The starting design was an antibody Fv modelled against a helix-turn-helix protein from Rhizobium sp. BK376.

Target sequence: MPPPPLLRAARAILGLTQIQLGEKSGVAHTTVRRLEQSVADVKPETAYKLVLAFSELGIEFARPAAGVGWRLSLRTDKR

Starting design: VH: EVQLVESGGGLVKPGGSLKLSCAASGFNIRIQRMSWVRQSPEKRLEWVAEVIVVRNLKYYPDTLTGRFTISRDNAKNTLYLEMTSLRSEDTAMYYCASLLTTKEYWGQGTLVTVSA VL: DIVMTQSPSSLAVSVGEKVTMSCRSSQSLLKEFFGIDALAWFQQKPGQSPKMLIYWASSRASGVPDRFTGSGSGTDFTLTISSVQAEDLAVYYCKQSKSLTTFGGGTKLEIK

Here is the predicted structure of the unmutated complex.
């Protein structure tokens, strides 16, 4: 699960409210709020739905590896 | 219930222009990744334009070389495809689509015929 | 762009027969974060828009009969129809969504 600051940053980049992100992802907006506050234990399915919604909107997360933490990448125009 | 309805197709001469419309209902296109996909008379499917609407990020295949422009009107919940410098190989059924990973929505298509 | 190659281009079978068709991609379709292959199969019956059958290489879309099975991973994928029905007359397409969407050339299934 991407950490709360990265989730907040991703949503801010898209200019979406928590309600709109909930609508897109199929995750209840109250769960979105909790995940952005780092207080929720969530099922892997819920985390998957949220990250998939971001991916469909051009934001990719990468898990920590090789001494680098969680990463966020923006799909842009052409390369 | 999501519904996508294309319009604006027709017969046009080579070098001509058309603007296609796709009226969406049952969801808000603003939060979607929207696409135009065409199907040739030989039944080949080719995406021709895509927009991540909320970010206004537009993508086109290199082969179309600036002839097609995707756009939208969020207030009308409508997607557009402007086509210029049309060629006979652009003859196809043009579909509006919402391409989700686990569920996709397609319109019924609008026919564009480019013939002298 | 990721090139999608389907084979055969067409085939004809009798009702009740098993059918397999192949889709190959020029690059791996694995989305490592999700542990899934970004490959979908579509059915297009005459006069209709394409309809999703399979997503993530092997997951059956809602309302799709059990006779449709997707398999494979990475660059090699297969759609299998275990017992063809008359209503399965269609063109079948694979599509990748790892990068900018591209489609295979289609496999036309005819019923004899």
């Amino acid at each position: 699960m991407p950490p709360p600051p990265l989730l907040r940053a991703a949503r801010a980049i898209l200019g979406l409210t928590q309600i709109q992100l909930g609508e897109k992802s199929g995750v209840a907006h109250t769960t979105v709020r909790r995940l952005e506050q780092s207080v929720a234990d969530v099922k892997p399915e819920t985390a998957y739905k949220l990250v998939l919604a971001f991916s469909e909107l051009g934001i990719e997360f990468a898990r920590p590896a090789a001494g680098v933490g969680w990463r966020l990448s923006l799909r842009t125009d052409k390369r | 219930e999501v519904q996508l309805v294309e319009s604006g197709g027709g017969l046009v001469k080579p070098g001509g222009s058309l603007k296609l419309s796709c009226a969406a209902s049952g969801f808000n296109i603003r939060i979607q990744r929207m696409s135009w996909v065409r199907q040739s008379p030989e039944k080949r499917l080719e995406w021709v334009a895509e927009v991540i609407v909320v970010r206004n990020l537009k993508y086109y295949p290199d082969t179309l070389t600036g002839r097609f422009t995707i756009s939208r009107d969020n207030a009308k919940n409508t997607l557009y495809l402007e086509m210029t410098s049309l060629r006979s190989e652009d003859t196809a059924m043009y579909y509006c689509a919402s391409l989700l990973t686990t569920k996709e929505y397609w319109g019924q298509g609008t026919l564009v015929t480019v013939s002298a | 762009d990721i090139v999608m190659t389907q084979s055969p281009s067409s085939l004809a079978v009798s009702v009740g027969e098993k059918v397999t068709m192949s889709c190959r991609s020029s690059q791996s379709l694995l989305k490592e974060f999700f542990g899934i292959d970004a490959l979908a199969w579509f059915q297009q019956k005459p006069g209709q828009s394409p309809k999703m059958l399979i997503y993530w290489a092997s997951s059956r879309a809602s309302g799709v009969p059990d006779r449709f099975t997707g398999s494979g991973s990475g660059t090699d994928f297969t759609l299998t129809i275990s017992s063809v029905q008359a209503e399965d007359l269609a063109v079948y397409y694979c599509k990748q969504s790892k990068s900018l969407t591209t489609f295979g050339g289609g496999t036309k299934l005819e019923i004899k």

All structures and outcomes were computed, and none was confirmed by experiment. Numbering is sequential along each chain, and residues without a VH or VL label belong to the target.

VL Phe34 and VL Trp56 lay against the target helix bearing Tyr48 and Leu52, while VL Phe33 rested among Val51, Phe61, Arg63 and Trp70. CDR-H3 met the same helix at Leu52 and Glu56, and CDR-H2 covered Leu14, Leu16, Leu57 and the C-terminal tail. Each trial was built on and compared with the baseline, the best design up to that point.

## Trial 1: VH I31F and R33L

Together, VH I31F and R33L were predicted to hurt binding severely. In CDR-H1, VH Ile31 had packed against Lys24, and VH Arg33 had hydrogen-bonded to the Glu56 backbone, despite lying near the like-charged Arg75. Neither replacement could be placed with confidence, so the structure offered no explanation.

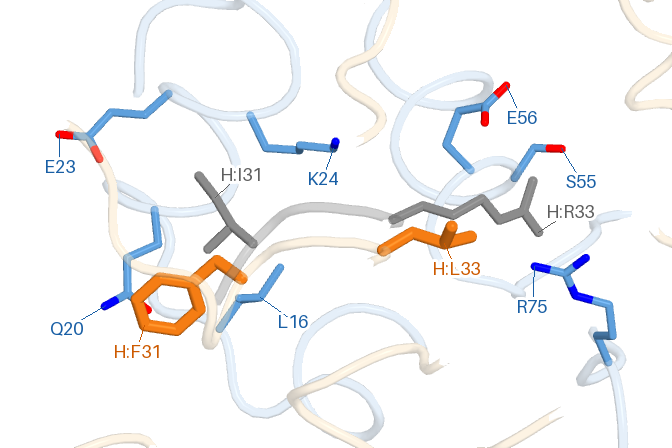
VH I31F and R33L near Lys24, Glu56 and Arg75, with old side chains gray, new ones orange and target residues blue. In every panel, a dashed line is a polar contact in that particular model; the description keeps to bonds found in a majority of the models.

## Trial 2: VH R33K and VL L100F

The variant with VH R33K and VL L100F was expected to bind more weakly than the baseline. VH Lys33 kept the charge but lost the backbone hydrogen bond, only grazing Glu56 and Leu57. In CDR-L3, VL Phe100 reached Arg79, where leucine had made no stable contact. That gain apparently could not offset the losses, which included the hold of VH Arg55 on Leu14 and Gly58.

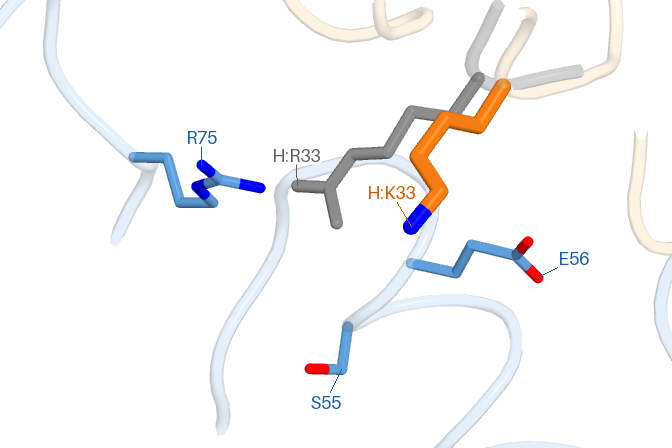
VH R33K with Ser55, Glu56 and Arg75.

## Trial 3: VH R30K and T101I

In the modelled complex, VH R30K with T101I bound far less favorably. VH Lys30 lost the hydrogen bond from arginine to the Gly15 backbone. In CDR-H3, VH Ile101 packed on Leu52 and Glu56 and kept its backbone bond to the latter, but lacked the bond made by the threonine hydroxyl. CDR-H2 contacts also shifted, and neither mutation could be singled out.

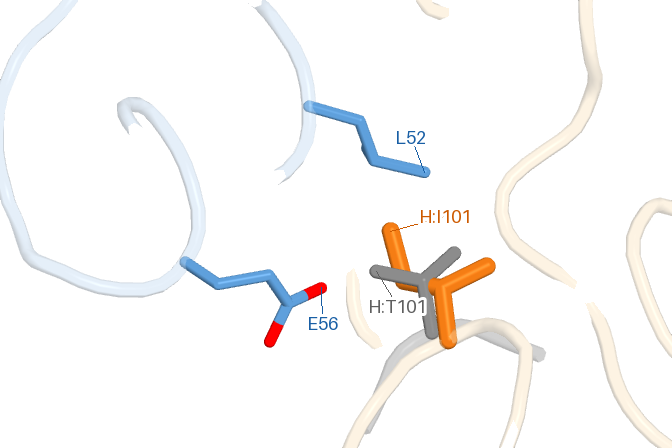
VH T101I beside Leu52 and Glu56.

## Trial 4: VH T101L

VH T101L improved predicted binding and entered the baseline. The leucine still packed on Leu52 but made neither of the threonine's hydrogen bonds to Glu56, against which VH Leu100 now settled. A larger nonpolar side chain may have covered Leu52 better, although the earlier isoleucine pairing suggested that hydrophobicity was no guarantee.

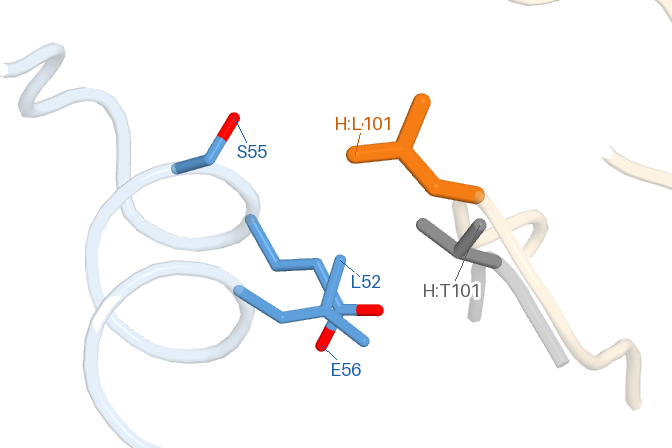
VH T101L with Leu52, Ser55 and Glu56.

## Trial 5: VH R30Y

VH R30Y gave a firmer predicted grip and was carried forward. In the updated baseline, VH Arg30 had only brushed Gly15, Leu16 and Gln20, and tyrosine did the same. The contacts therefore did not explain the gain.

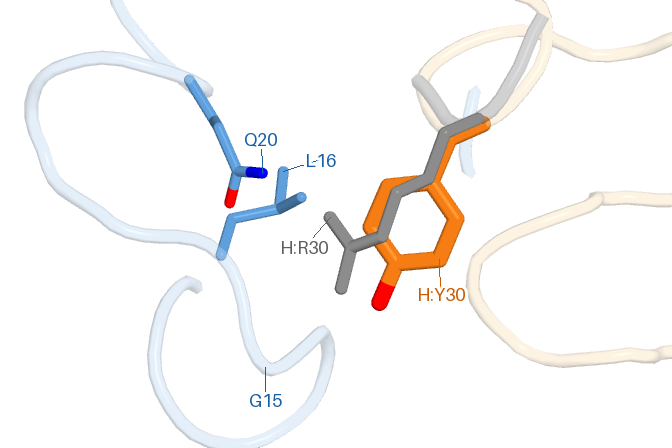
VH R30Y near Gly15, Leu16 and Gln20.

## Trial 6: VH N28V

VH N28V neither helped nor hurt predicted binding and was not kept. The CDR-H1 asparagine had only skimmed Glu23, and valine made no lasting contact. A few packing contacts lapsed elsewhere, but this peripheral position seemed to contribute little.

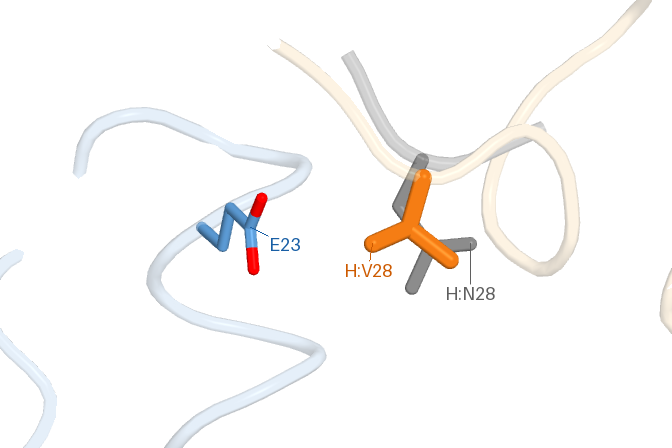
VH N28V near Glu23.

## Trial 7: VH Y59K and VL F34V

With VH Y59K and VL F34V, expected binding was on par with the baseline, which was retained. In CDR-H2, VH Lys59 exchanged the tyrosine's packing on Arg75 and Asp77 for hydrogen bonds to the Thr76 and Asp77 backbone. In CDR-L1, the smaller VL Val34 lost Ser55 but still touched Tyr48, Val51 and Leu52. VH Arg33 gained a salt bridge to Glu56 while CDR-H3 lost contacts, so the effects may have cancelled.

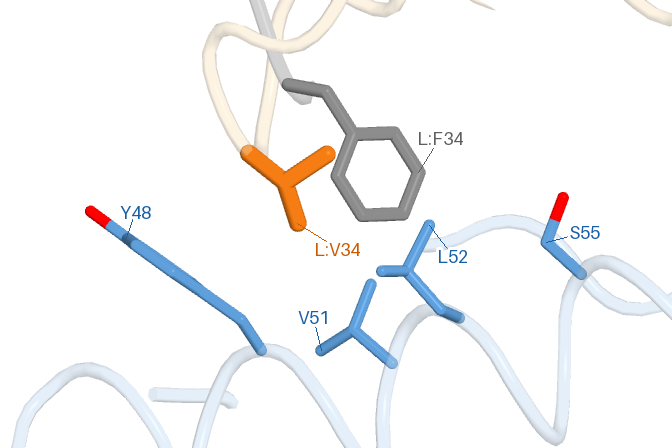
VL F34V with Tyr48, Val51, Leu52 and Ser55.

## Trial 8: VH L100K

In the model, the VH L100K variant bound less favorably. Leucine had packed on Glu56, whereas lysine scarcely reached it and formed no salt bridge. VL Trp56 also lost a hydrogen bond to Tyr48. Covering the glutamate appeared more useful here than placing an opposite charge nearby.

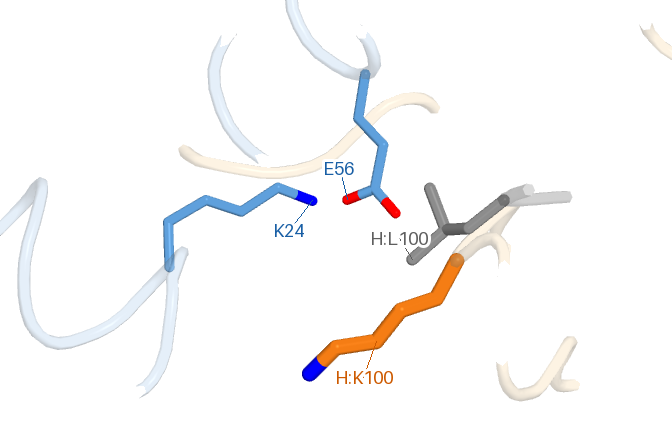
VH L100K with Lys24 and Glu56.

## Trial 9: VH Y30W and L101A

Predicted binding deteriorated with VH Y30W and L101A. VH Trp30 packed on Leu16 and Gln20, which tyrosine had only brushed. VH Ala101 still touched Leu52 but lost the packing and backbone hydrogen bond that leucine made with Glu56 in this baseline. The short side chain was a plausible cause, though it was not tested alone.

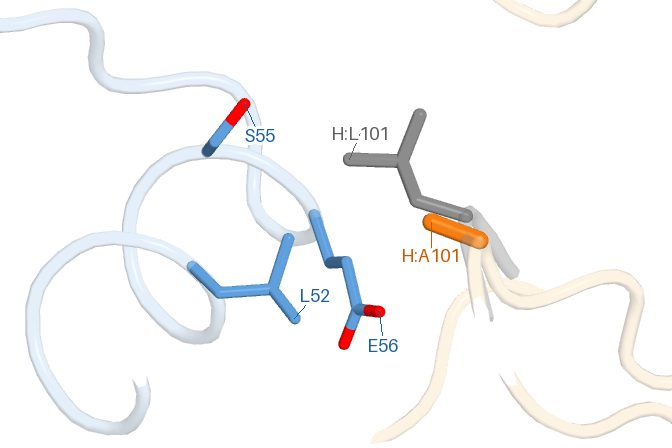
VH L101A with Leu52, Ser55 and Glu56.

## Trial 10: VL K31Y

VL K31Y loosened the predicted grip. This CDR-L1 lysine had hydrogen-bonded to Ser55 and formed a salt bridge with Glu60. Tyrosine hydrogen-bonded to both, but a neutral hydroxyl probably could not replace the charge pair. Contacts with Tyr48, Ser55 and Glu56 were also lost elsewhere.

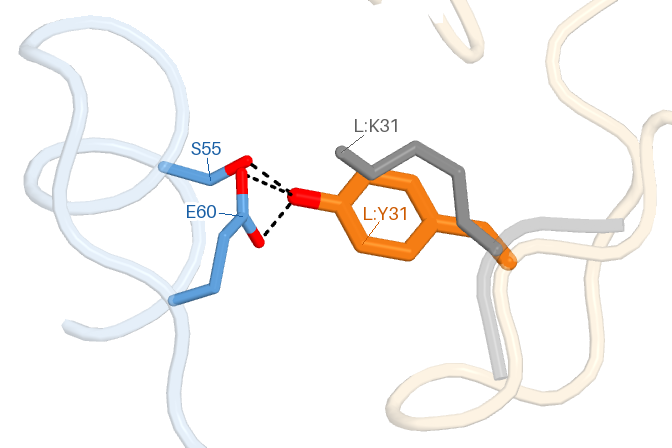
VL K31Y beside Ser55 and Glu60.

## Trial 11: VH Y30L and VL F34T

Combining VH Y30L with VL F34T was predicted to hurt binding greatly. VH Leu30 kept only a faint contact with Gln20. VL Thr34 retained Tyr48 but lost Val51, Leu52 and Ser55, and CDR-H3 lost contacts with Glu56. Valine, of similar size, had preserved more of the VL packing, suggesting that a hydroxyl suited this nonpolar face poorly, although the VH mutation may have contributed.

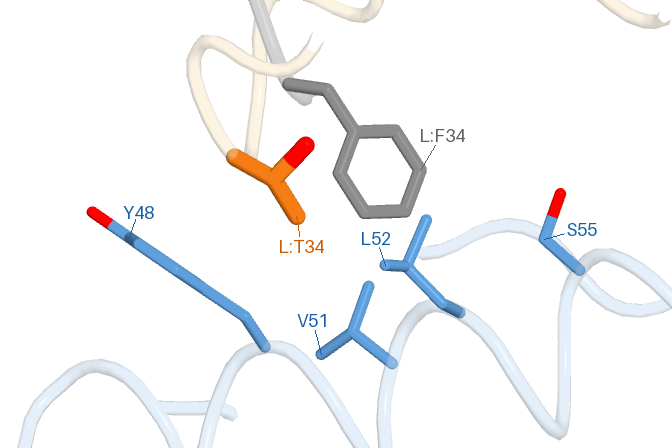
VL F34T with Tyr48, Val51, Leu52 and Ser55.

## Trial 12: VL F33M

The VL F33M variant was expected to bind more weakly. Methionine touched Val51, Phe61, Arg63 and Trp70, as phenylalanine had, but the hydrogen bond from the binder backbone to Arg63 disappeared, as did that from VL Trp56 to Tyr48. A flexible chain may have fitted this aromatic-lined site less well than a flat ring.

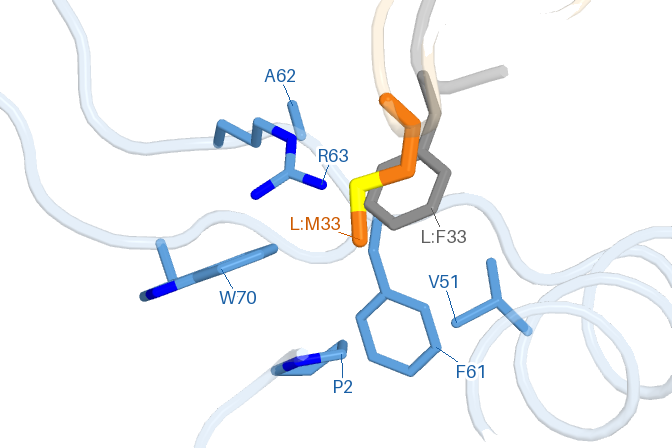
VL F33M with Val51, Phe61, Arg63 and Trp70.

## Trial 13: VH L100Y

Modelled binding held steady with VH L100Y, and the baseline was unchanged. Tyrosine kept the packing on Glu56 and added packing and a hydrogen bond at Ser55. However, VL Phe34 lost Ser55, VH Leu101 lost its backbone bond to Glu56, and VH Lys103 approached the like-charged Lys24. Gains and losses seemed to balance.

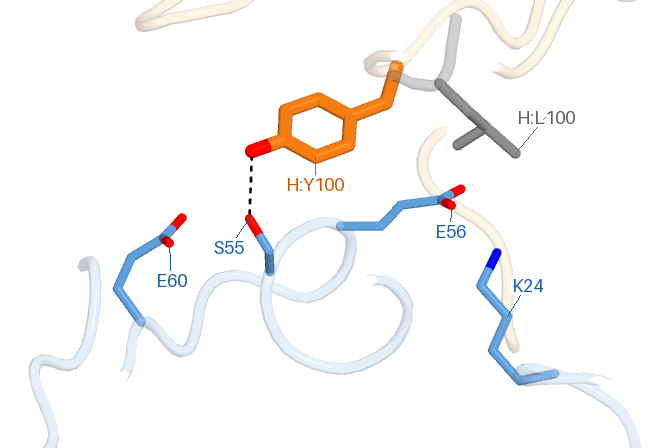
VH L100Y with Lys24, Ser55, Glu56 and Glu60.

## Trial 14: VH Y59S and VL F33Y

VH Y59S with VL F33Y improved predicted binding, and both entered the baseline. VH Ser59 gave up the packing on Arg75 and Asp77 and lay just within reach of Lys78, while VH Leu57 now met Arg75. VL Tyr33 preserved the phenylalanine's contacts, and the neighboring VL Glu32 gained packing on Ala62 and a salt bridge to Arg71. These additions may have outweighed the lost bond from VH Arg33 to Glu56, but neither mutation could be credited alone.

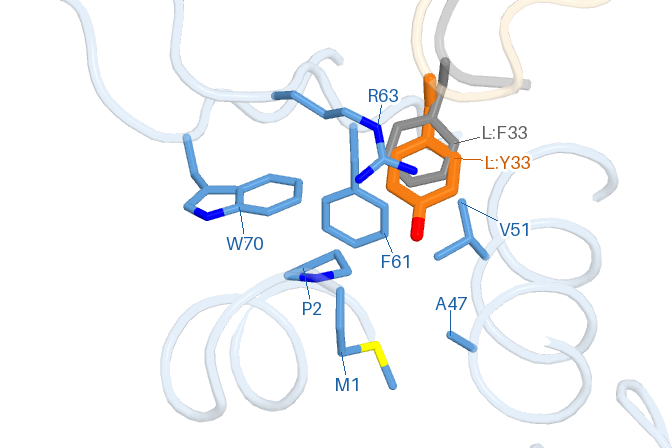
VL F33Y with Val51, Phe61, Arg63 and Trp70.

## Trial 15: VL Y33L

VL Y33L weakened the predicted grip sharply. Leucine touched the same partners as tyrosine and kept the backbone bond to Arg63, but VL Glu32 lost both Ala62 and Arg71. Taken with the methionine result, this suggested that an aromatic ring filled the site better and perhaps helped position the loop.

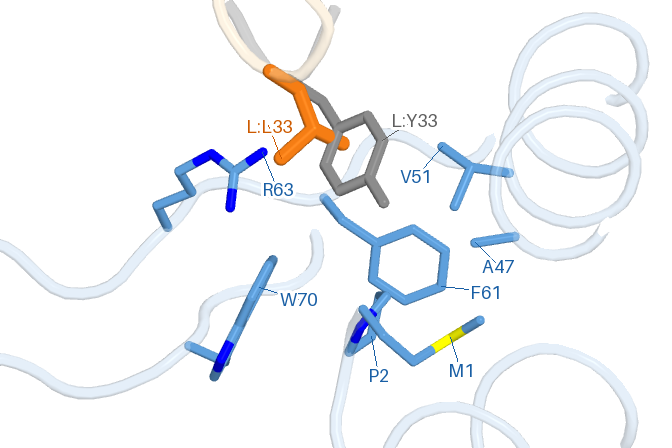
VL Y33L with Val51, Phe61, Arg63 and Trp70.

## The final design

The best design came from trial 14 and carried VH R30Y, Y59S and T101L with VL F33Y. Its interface was modelled with confidence, and its predicted binding far exceeded that of the start.

Final design: VH: EVQLVESGGGLVKPGGSLKLSCAASGFNIYIQRMSWVRQSPEKRLEWVAEVIVVRNLKSYPDTLTGRFTISRDNAKNTLYLEMTSLRSEDTAMYYCASLLLTKEYWGQGTLVTVSA VL: DIVMTQSPSSLAVSVGEKVTMSCRSSQSLLKEYFGIDALAWFQQKPGQSPKMLIYWASSRASGVPDRFTGSGSGTDFTLTISSVQAEDLAVYYCKQSKSLTTFGGGTKLEIK

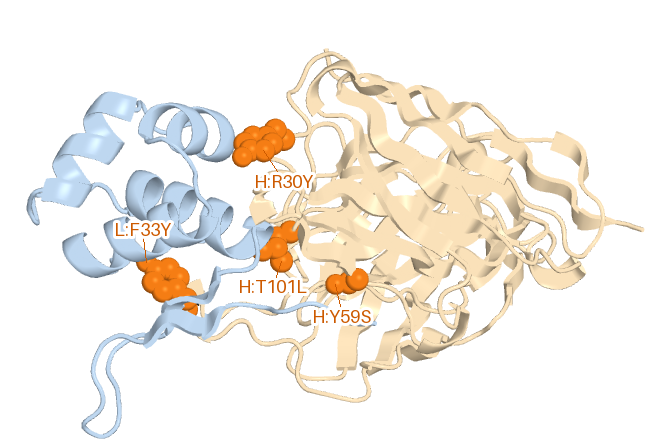
The final complex, with the target pale blue, the binder pale orange and side chains that differ from the start as orange spheres.

On this target, the predictions favored a CDR-L1 combining nonpolar packing with charge pairs: an aromatic ring at VL 33 against Phe61 and Trp70, a nonpolar residue at VL 34 over Tyr48, Val51 and Leu52, and lysine at VL 31 facing Glu60. VL Glu32 paired with Arg71, and CDR-H2 packed on the target's leucines and tail, although most of those residues were never varied. In VH, the predictions favored leucine at 101 over Leu52, leucine or tyrosine at 100 against Glu56, and, for unclear reasons, tyrosine at 30.

They disfavored methionine or leucine at VL 33, tyrosine at VL 31 and lysine at VH 100. Threonine at VL 34, alanine or isoleucine at VH 101 and replacements of VH Ile31 or Arg33 also warranted caution, though each was tested only alongside another mutation.